# Fitting a nanobody to a RelE/StbE family toxin

A surface that mixes oily side chains, charges and exposed backbone poses a chemical problem: a binder must cover the nonpolar parts while compensating polar groups for the water they lose. Here that surface lay across the helices and strands of a type II toxin-antitoxin mRNA interferase of the RelE/StbE family, from Bacteria candidate phyla. All structures and binding effects described here were computed, and none was measured.

Target sequence: MTIFYAKRFLKQYQKAPKYIHESFDERLKLFLENRSHPSLHYHPLHGPFEGKVSINVTGDWRTIFLEEKNGDLRFFAIGTHSELYK

Starting nanobody (VHH): QVQLVESGGGVVQAGGSLRLSCAASGSNLYFYRTAWYRQAPGNVRRLVAAIQPLTRITNYEDSVRGRFTISRDNAENTVSLQMNSLKPEDTAIYYCNVRPQSFDVDDSDSSWGQGTQVTVSS

Predicted starting complex, target first:
Amino acid sequence: MTIFYAKRFLKQYQKAPKYIHESFDERLKLFLENRSHPSLHYHPLHGPFEGKVSINVTGDWRTIFLEEKNGDLRFFAIGTHSELYK
Amino acid sequence: QVQLVESGGGVVQAGGSLRLSCAASGSNLYFYRTAWYRQAPGNVRRLVAAIQPLTRITNYEDSVRGRFTISRDNAENTVSLQMNSLKPEDTAIYYCNVRPQSFDVDDSDSSWGQGTQVTVSS
């Protein structure tokens, strides 16, 4: 399993506070253990993110990614709800 | 380009331990996939362990799972491979590798170390 990041995600990640970096790591571990965990709020997206999914990071922060059939993950964005859906 | 310097290889008896280290300069390893590969004589280079960028998520080849541990030290800009319960079949040249994990159109700065020999005697 390999994780890939879009340039947009990396820019957003670098601007995010340290507690978001730590939360992202922990939420991703939880997702890999149990993708259906209720606290993740895993759901498919529509519109500009059609075909992608969202999980909660913490608070109002979300991350948007695609799961490939081989188990690889492709992360497109991370940010607050309002930042991601402007 | 990232420059990588491996150390820690050597000769050890079966059941012993070694710790490999890979020091990087030119880039922050936190943003790169960092991995150890090994190549035994007459074989292709194969993945041993990897640590994903931005996280502490790791992957291991099945034959080393539970015996080997990959770790990244962000302050020292190093990646290490702790090898316990070594077996003669672990004998190989071990290579440190880094590569960016961007899927956008981005030039790879993939880099390899020079390799360090690990020899496990029975």

Numbering runs sequentially along each chain, without an antibody numbering scheme. A script chose the edits, all on the binder, and each candidate was compared with the parent sequence, meaning the best design up to that point.

## CDR3 and the flanking helical contacts

The first candidate combined I57M, Q101V and D104Y. In CDR2, I57 had rested against target L28 and L32. In CDR3, Q101 had touched target F4 and paired backbones with Y5, while D104 had met target A6 and K7, hydrogen-bonding to the K7 backbone. The candidate underperformed in silico. It could not be placed reliably on the target, and no single edit could be blamed.

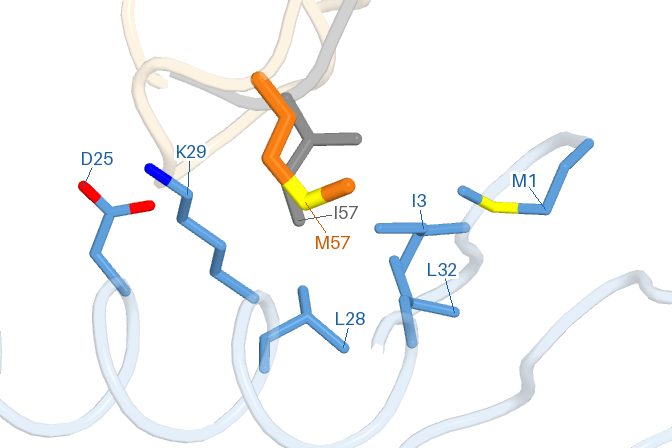
I57M near target L28, K29 and L32, with the old side chain gray, the new one orange and target residues blue. Only one of the repeated predictions is pictured each time, with dashes for its possible hydrogen bonds; only those that persist from model to model count as bonds in the text.

D104Y was then tried alone, replacing the aspartate beside target A6 and K7. Predicted binding was essentially unchanged. The tyrosine found no lasting partner, while binder Q101 gained contact with target Y5. The aspartate's contacts seemed dispensable.

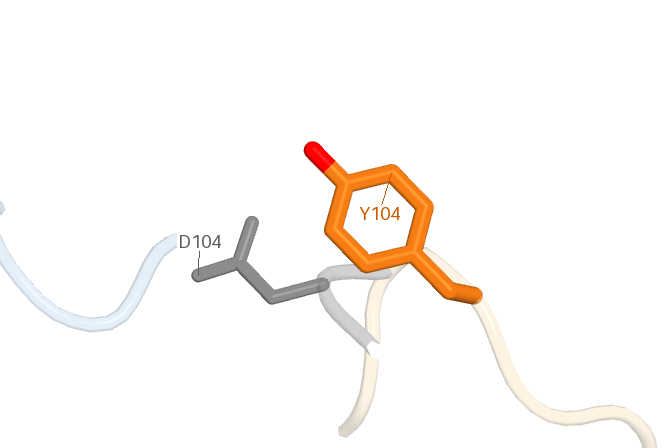
D104Y, with the old binder overlaid on the new pose and no target residue near enough to draw.

D104T put a small hydroxyl-bearing side chain at the same spot. Again, predicted binding held about level. Threonine also failed to engage the target, though binder I57 picked up target K29. The starting design remained the parent sequence.

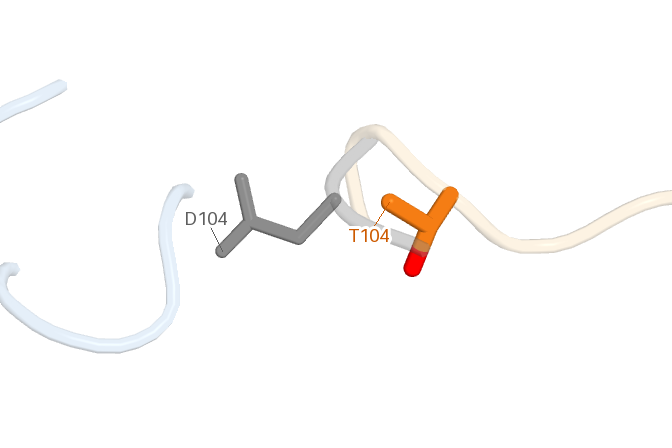
D104T, with the old binder superimposed on the new pose and no target residue within drawing range.

Y30D and T55A came together, replacing a hydrogen-bond partner of target Y13 and a threonine lying against target F24. Predicted binding was reduced, and no dependable pose emerged. Either the new charge or the shortened side chain might have been responsible.

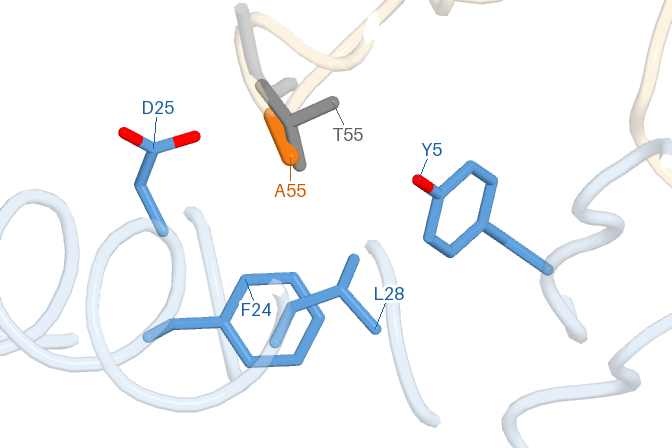
T55A beside target Y5, F24, D25 and L28.

The next candidate paired F31Y, at a CDR1 ring touching target Q14, with Q101V, beside target F4 and Y5. It outperformed the parent sequence in silico, and both edits were carried forward. V101 kept the backbone pairing and lay against both target rings, whereas Y31 only grazed Q14 and binder L54 lost contact with target F9. Valine's preference for strand geometry may have helped, but neither edit was isolated.

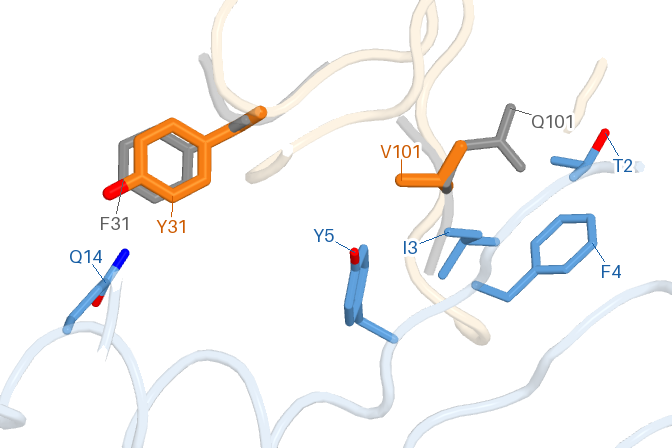
Q101V and F31Y with target F4, Y5 and Q14.

## The charged helix face and the surrounding loops

R56T replaced an arginine that formed a salt bridge and a backbone hydrogen bond with target D25, and that sat near target K29. Predicted binding improved greatly, and T56 joined the parent sequence. Threonine kept the backbone bond, nestled against D25 and hydrogen-bonded to both D25 and K29. A hydroxyl can donate to a carboxylate and accept from a lysine, so it probably served both neighbors without arginine's repulsion from K29.

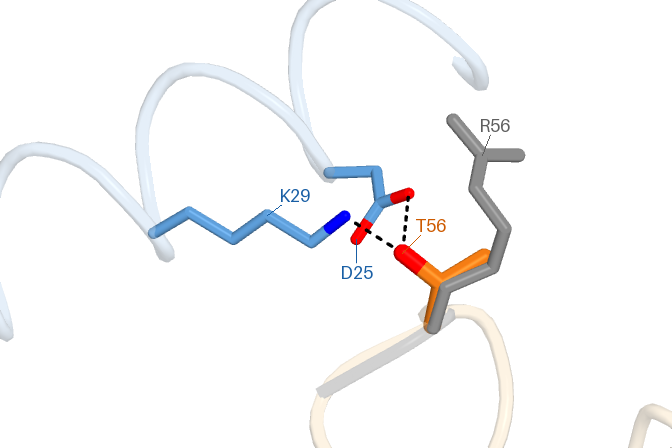
R56T with target D25 and K29.

Y31Q, L54I and V105Y followed. In the parent sequence, Y31 now lay against target Q14, L54 against Y5 and Y13, and V105 just reached K7. This candidate underperformed badly in silico. Q31 had no steady partner, and binder Y30 lost its hydrogen bond to target Y13. I54 kept both ring contacts and Y105 reached target F4, so the weakened CDR1 contacts were one possible cause among several.

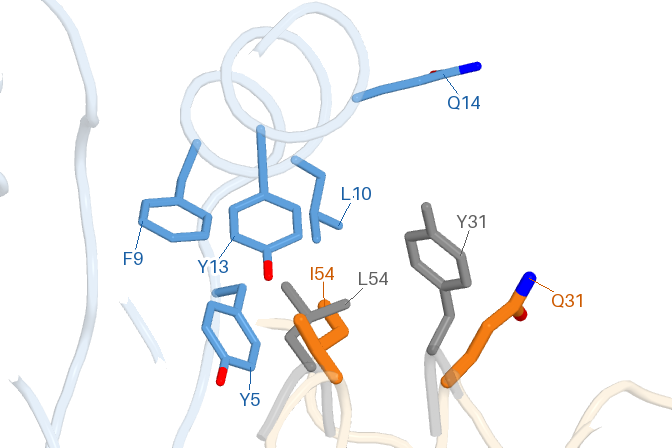
L54I and Y31Q near target Y5, Y13 and Q14.

D104N exchanged the carboxylate by target A6 and K7 for an amide. Predicted binding barely moved, and the edit was not kept. Like tyrosine and threonine, asparagine made no persistent contact, reinforcing the inference that this position contributed little.

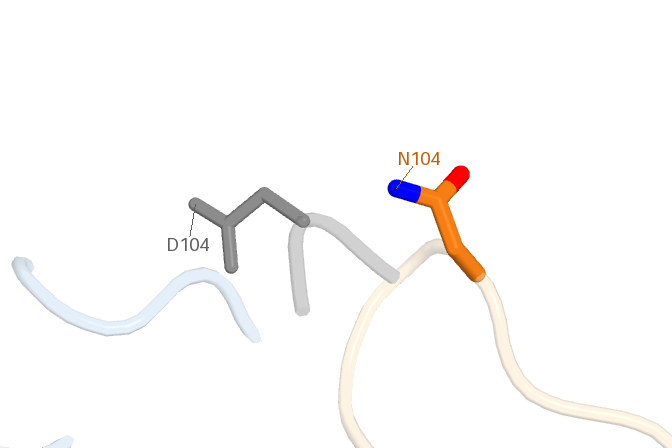
D104N, with the old binder laid over the new pose and no target residue close enough to show.

I57D introduced an acid where isoleucine covered target L28, K29 and L32. Predicted binding was sharply reduced, with no trustworthy pose. Despite the nearby lysine, a carboxylate was probably a poor match for two leucines, since burying charge costs hydration.

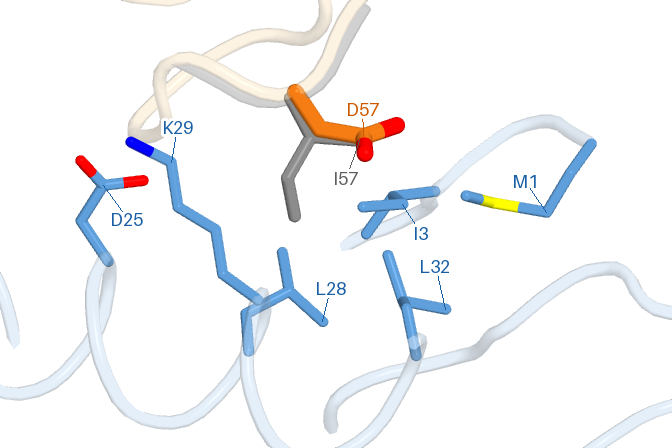
I57D beside target L28, K29 and L32.

Y31H placed a smaller, more polar ring at the contact with target Q14. It underperformed in silico. Histidine did not hold that contact, just as glutamine had not, suggesting that a six-membered aromatic ring reached Q14 better.

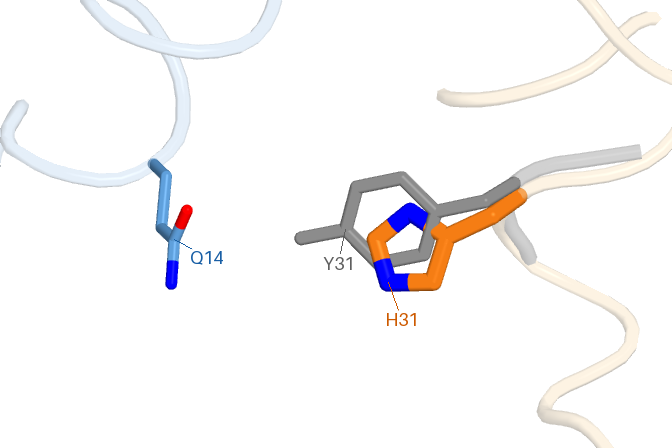
Y31H with target Q14.

## CDR2 across the strand and helices

Q52T, L54D and N59L were made together. Q52 had hydrogen-bonded to the backbone of target M1 and I3, L54 had touched target Y5 and Y13, and N59 had brushed target M1. Predicted binding fell steeply, and the pose became uncertain. Shortening the glutamine or placing charge against aromatic rings could each explain the loss.

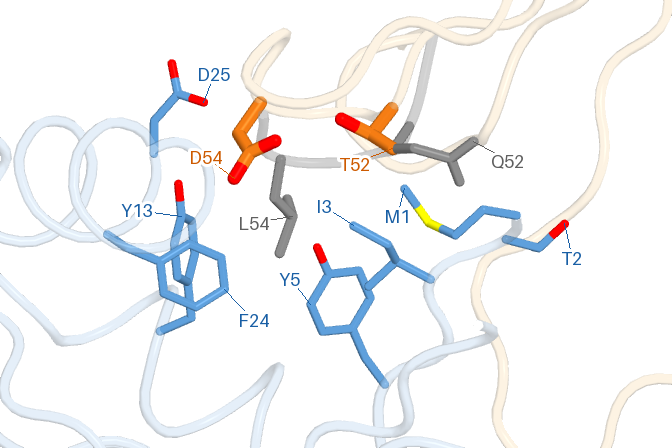
L54D and Q52T, overlaid on the earlier design's pose, near target M1, I3, Y5 and Y13.

Y30W and T56W enlarged two residues, one that touched and hydrogen-bonded to target Y13 and one that bridged target D25 and K29. The pair underperformed in silico. W30 kept a hydrogen bond but lost the packing, and W56 retained only the backbone bond to D25. Both losses were plausible contributors.

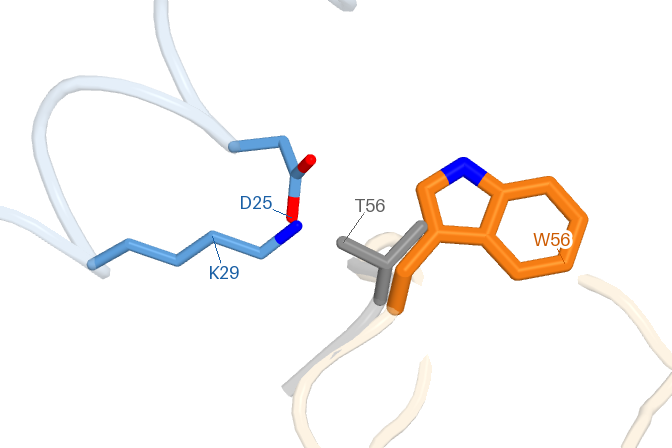
T56W near target D25 and K29.

L54I, tested alone, shifted the branch point of the side chain against target Y5 and Y13. Predicted binding was reduced. Isoleucine kept both contacts and added target F24, so the contacts did not explain the result.

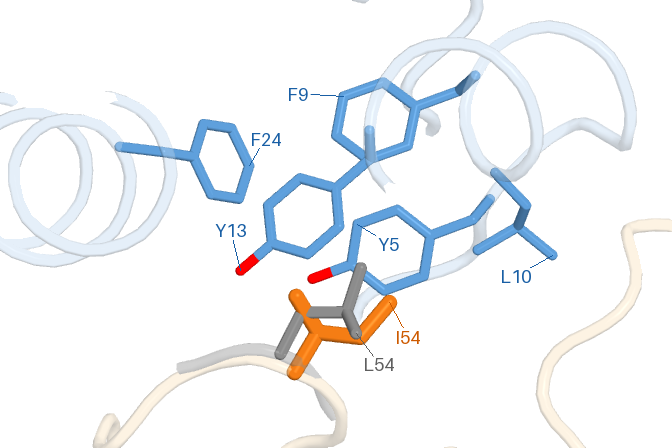
L54I among target Y5, Y13 and F24.

L54I was next combined with V105I, which lengthened the valine skimming target K7. This candidate underperformed by a wide margin in silico. I54 again met target Y5, Y13 and F24, while I105 had no stable contact. Because L54I alone had cost less, V105I probably added to the loss, for unclear reasons.

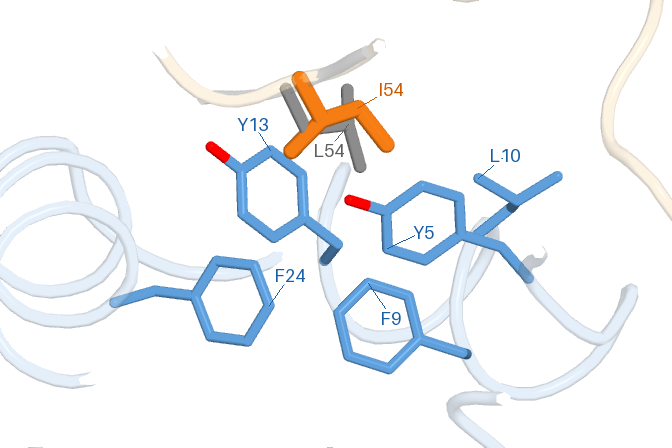
L54I, from the candidate also carrying V105I, with target Y5, Y13 and F24.

L54F brought a ring to the same contact with target Y5 and Y13. A large reduction in predicted binding followed, although phenylalanine touched both tyrosines and target L10. Together with the isoleucine result, this suggested that leucine's shape mattered more than nonpolar character alone.

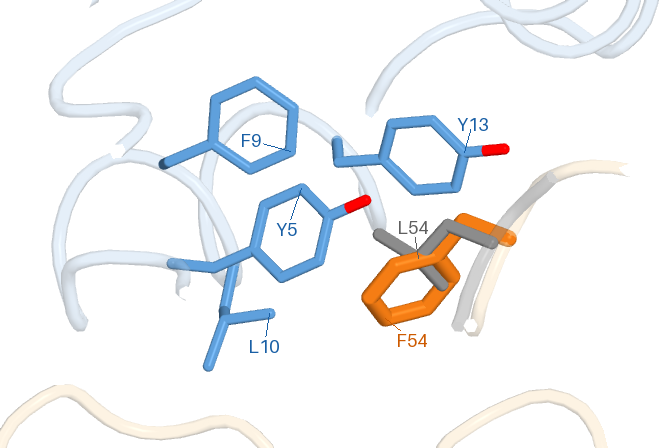
L54F beside target Y5, L10 and Y13.

T56D replaced the hydroxyl between target D25 and K29 with a carboxylate. Predicted binding was strongly reduced. The backbone bond survived, but the other hydrogen bonds disappeared and the new charge sat close to D25. Arginine had faced a like charge on one side, and aspartate now faced one on the other, which likely explained the advantage of neutral threonine.

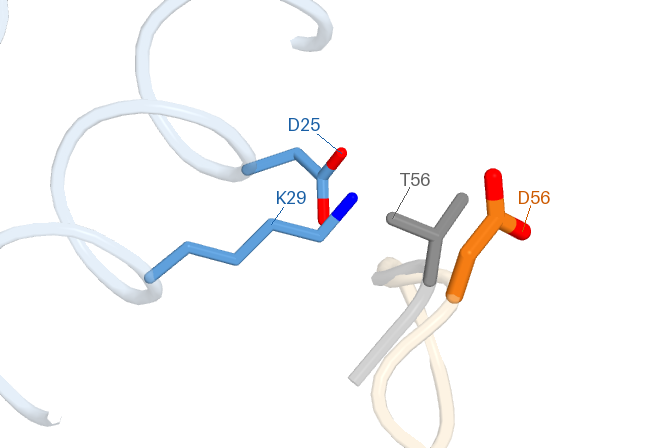
T56D with target D25 and K29.

## CDR3 at the strand surface

Another candidate carried T55S, N59G and F103Y. T55 had contacted target F24, and N59 had lightly touched M1. F103 had lain across target F4, Y5, A6, R74 and F76, with a backbone bond to Y5. The combination underperformed in silico. Y103 kept the packing but not that bond, S55 left F24 and only skimmed D25 and L28, and G59 made no steady contact. Binder I57 also lost target K29. The cost could not be divided among the edits.

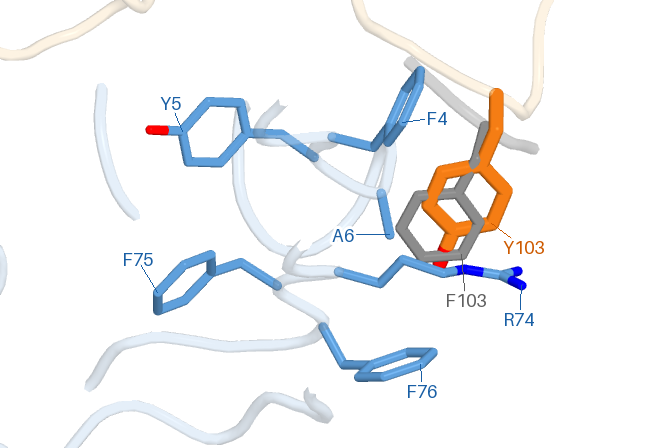
F103Y against target F4, Y5, A6, R74 and F76.

P100S, V101Q and S102I changed adjacent CDR3 residues. P100 had no steady partner, V101 lay on target F4 and Y5, and S102 scarcely reached target Y5 and K7. Predicted binding was improved, and all three edits were kept. S100 remained unengaged, and the restored Q101 kept F4 and the backbone pairing with Y5. I102 settled against target K7 and L10. Covering the leucine and the lysine's hydrocarbon stem may have helped, though that edit was never tested alone.

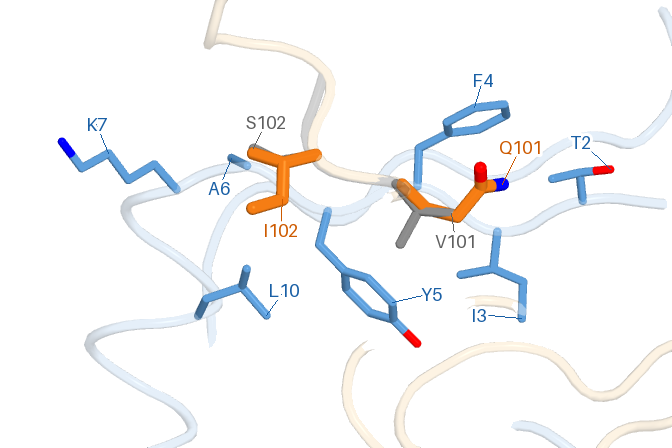
V101Q and S102I near target F4, Y5, K7 and L10.

## The whole interface

That last candidate was the best overall. It differed from the start by F31Y, R56T, P100S and S102I, greatly outperformed it in silico, and had a confidently predicted interface.

Final sequence: QVQLVESGGGVVQAGGSLRLSCAASGSNLYYYRTAWYRQAPGNVRRLVAAIQPLTTITNYEDSVRGRFTISRDNAENTVSLQMNSLKPEDTAIYYCNVRSQIFDVDDSDSSWGQGTQVTVSS

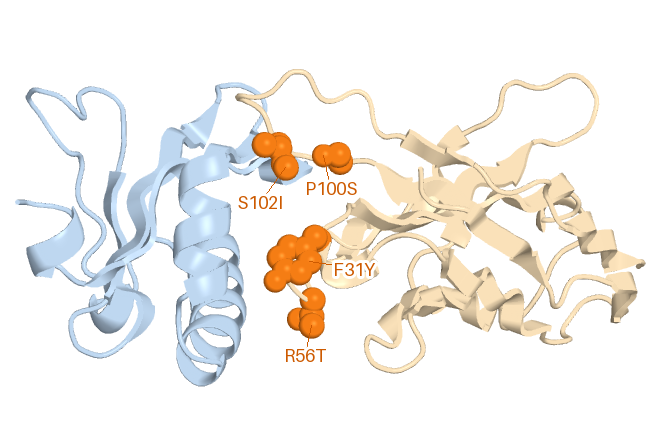
The final complex, with the target pale blue, the binder pale orange and side chains that differ from the start as orange spheres.

The predictions favored a small, neutral hydrogen-bonding residue at binder position 56, between target D25 and K29, where threonine gave the clearest gain. They also favored leucine at 54 against target Y5 and Y13, nonpolar isoleucine at 57 over L28 and L32, and an aromatic ring such as tyrosine at 31 beside Q14.

With less direct evidence, they supported keeping Y30 on target Y13, T55 on F24 and Q52 along the target's N-terminal backbone. In CDR3, the best model paired backbones with target Y5, spread F103 over the strand surface and set I102 against target K7 and L10. Glutamine and valine each appeared at 101 in improved candidates, and position 104 tolerated every single edit tried.

The predictions argued against either charge at 56, an acid at 57, isoleucine or phenylalanine at 54, and histidine at 31.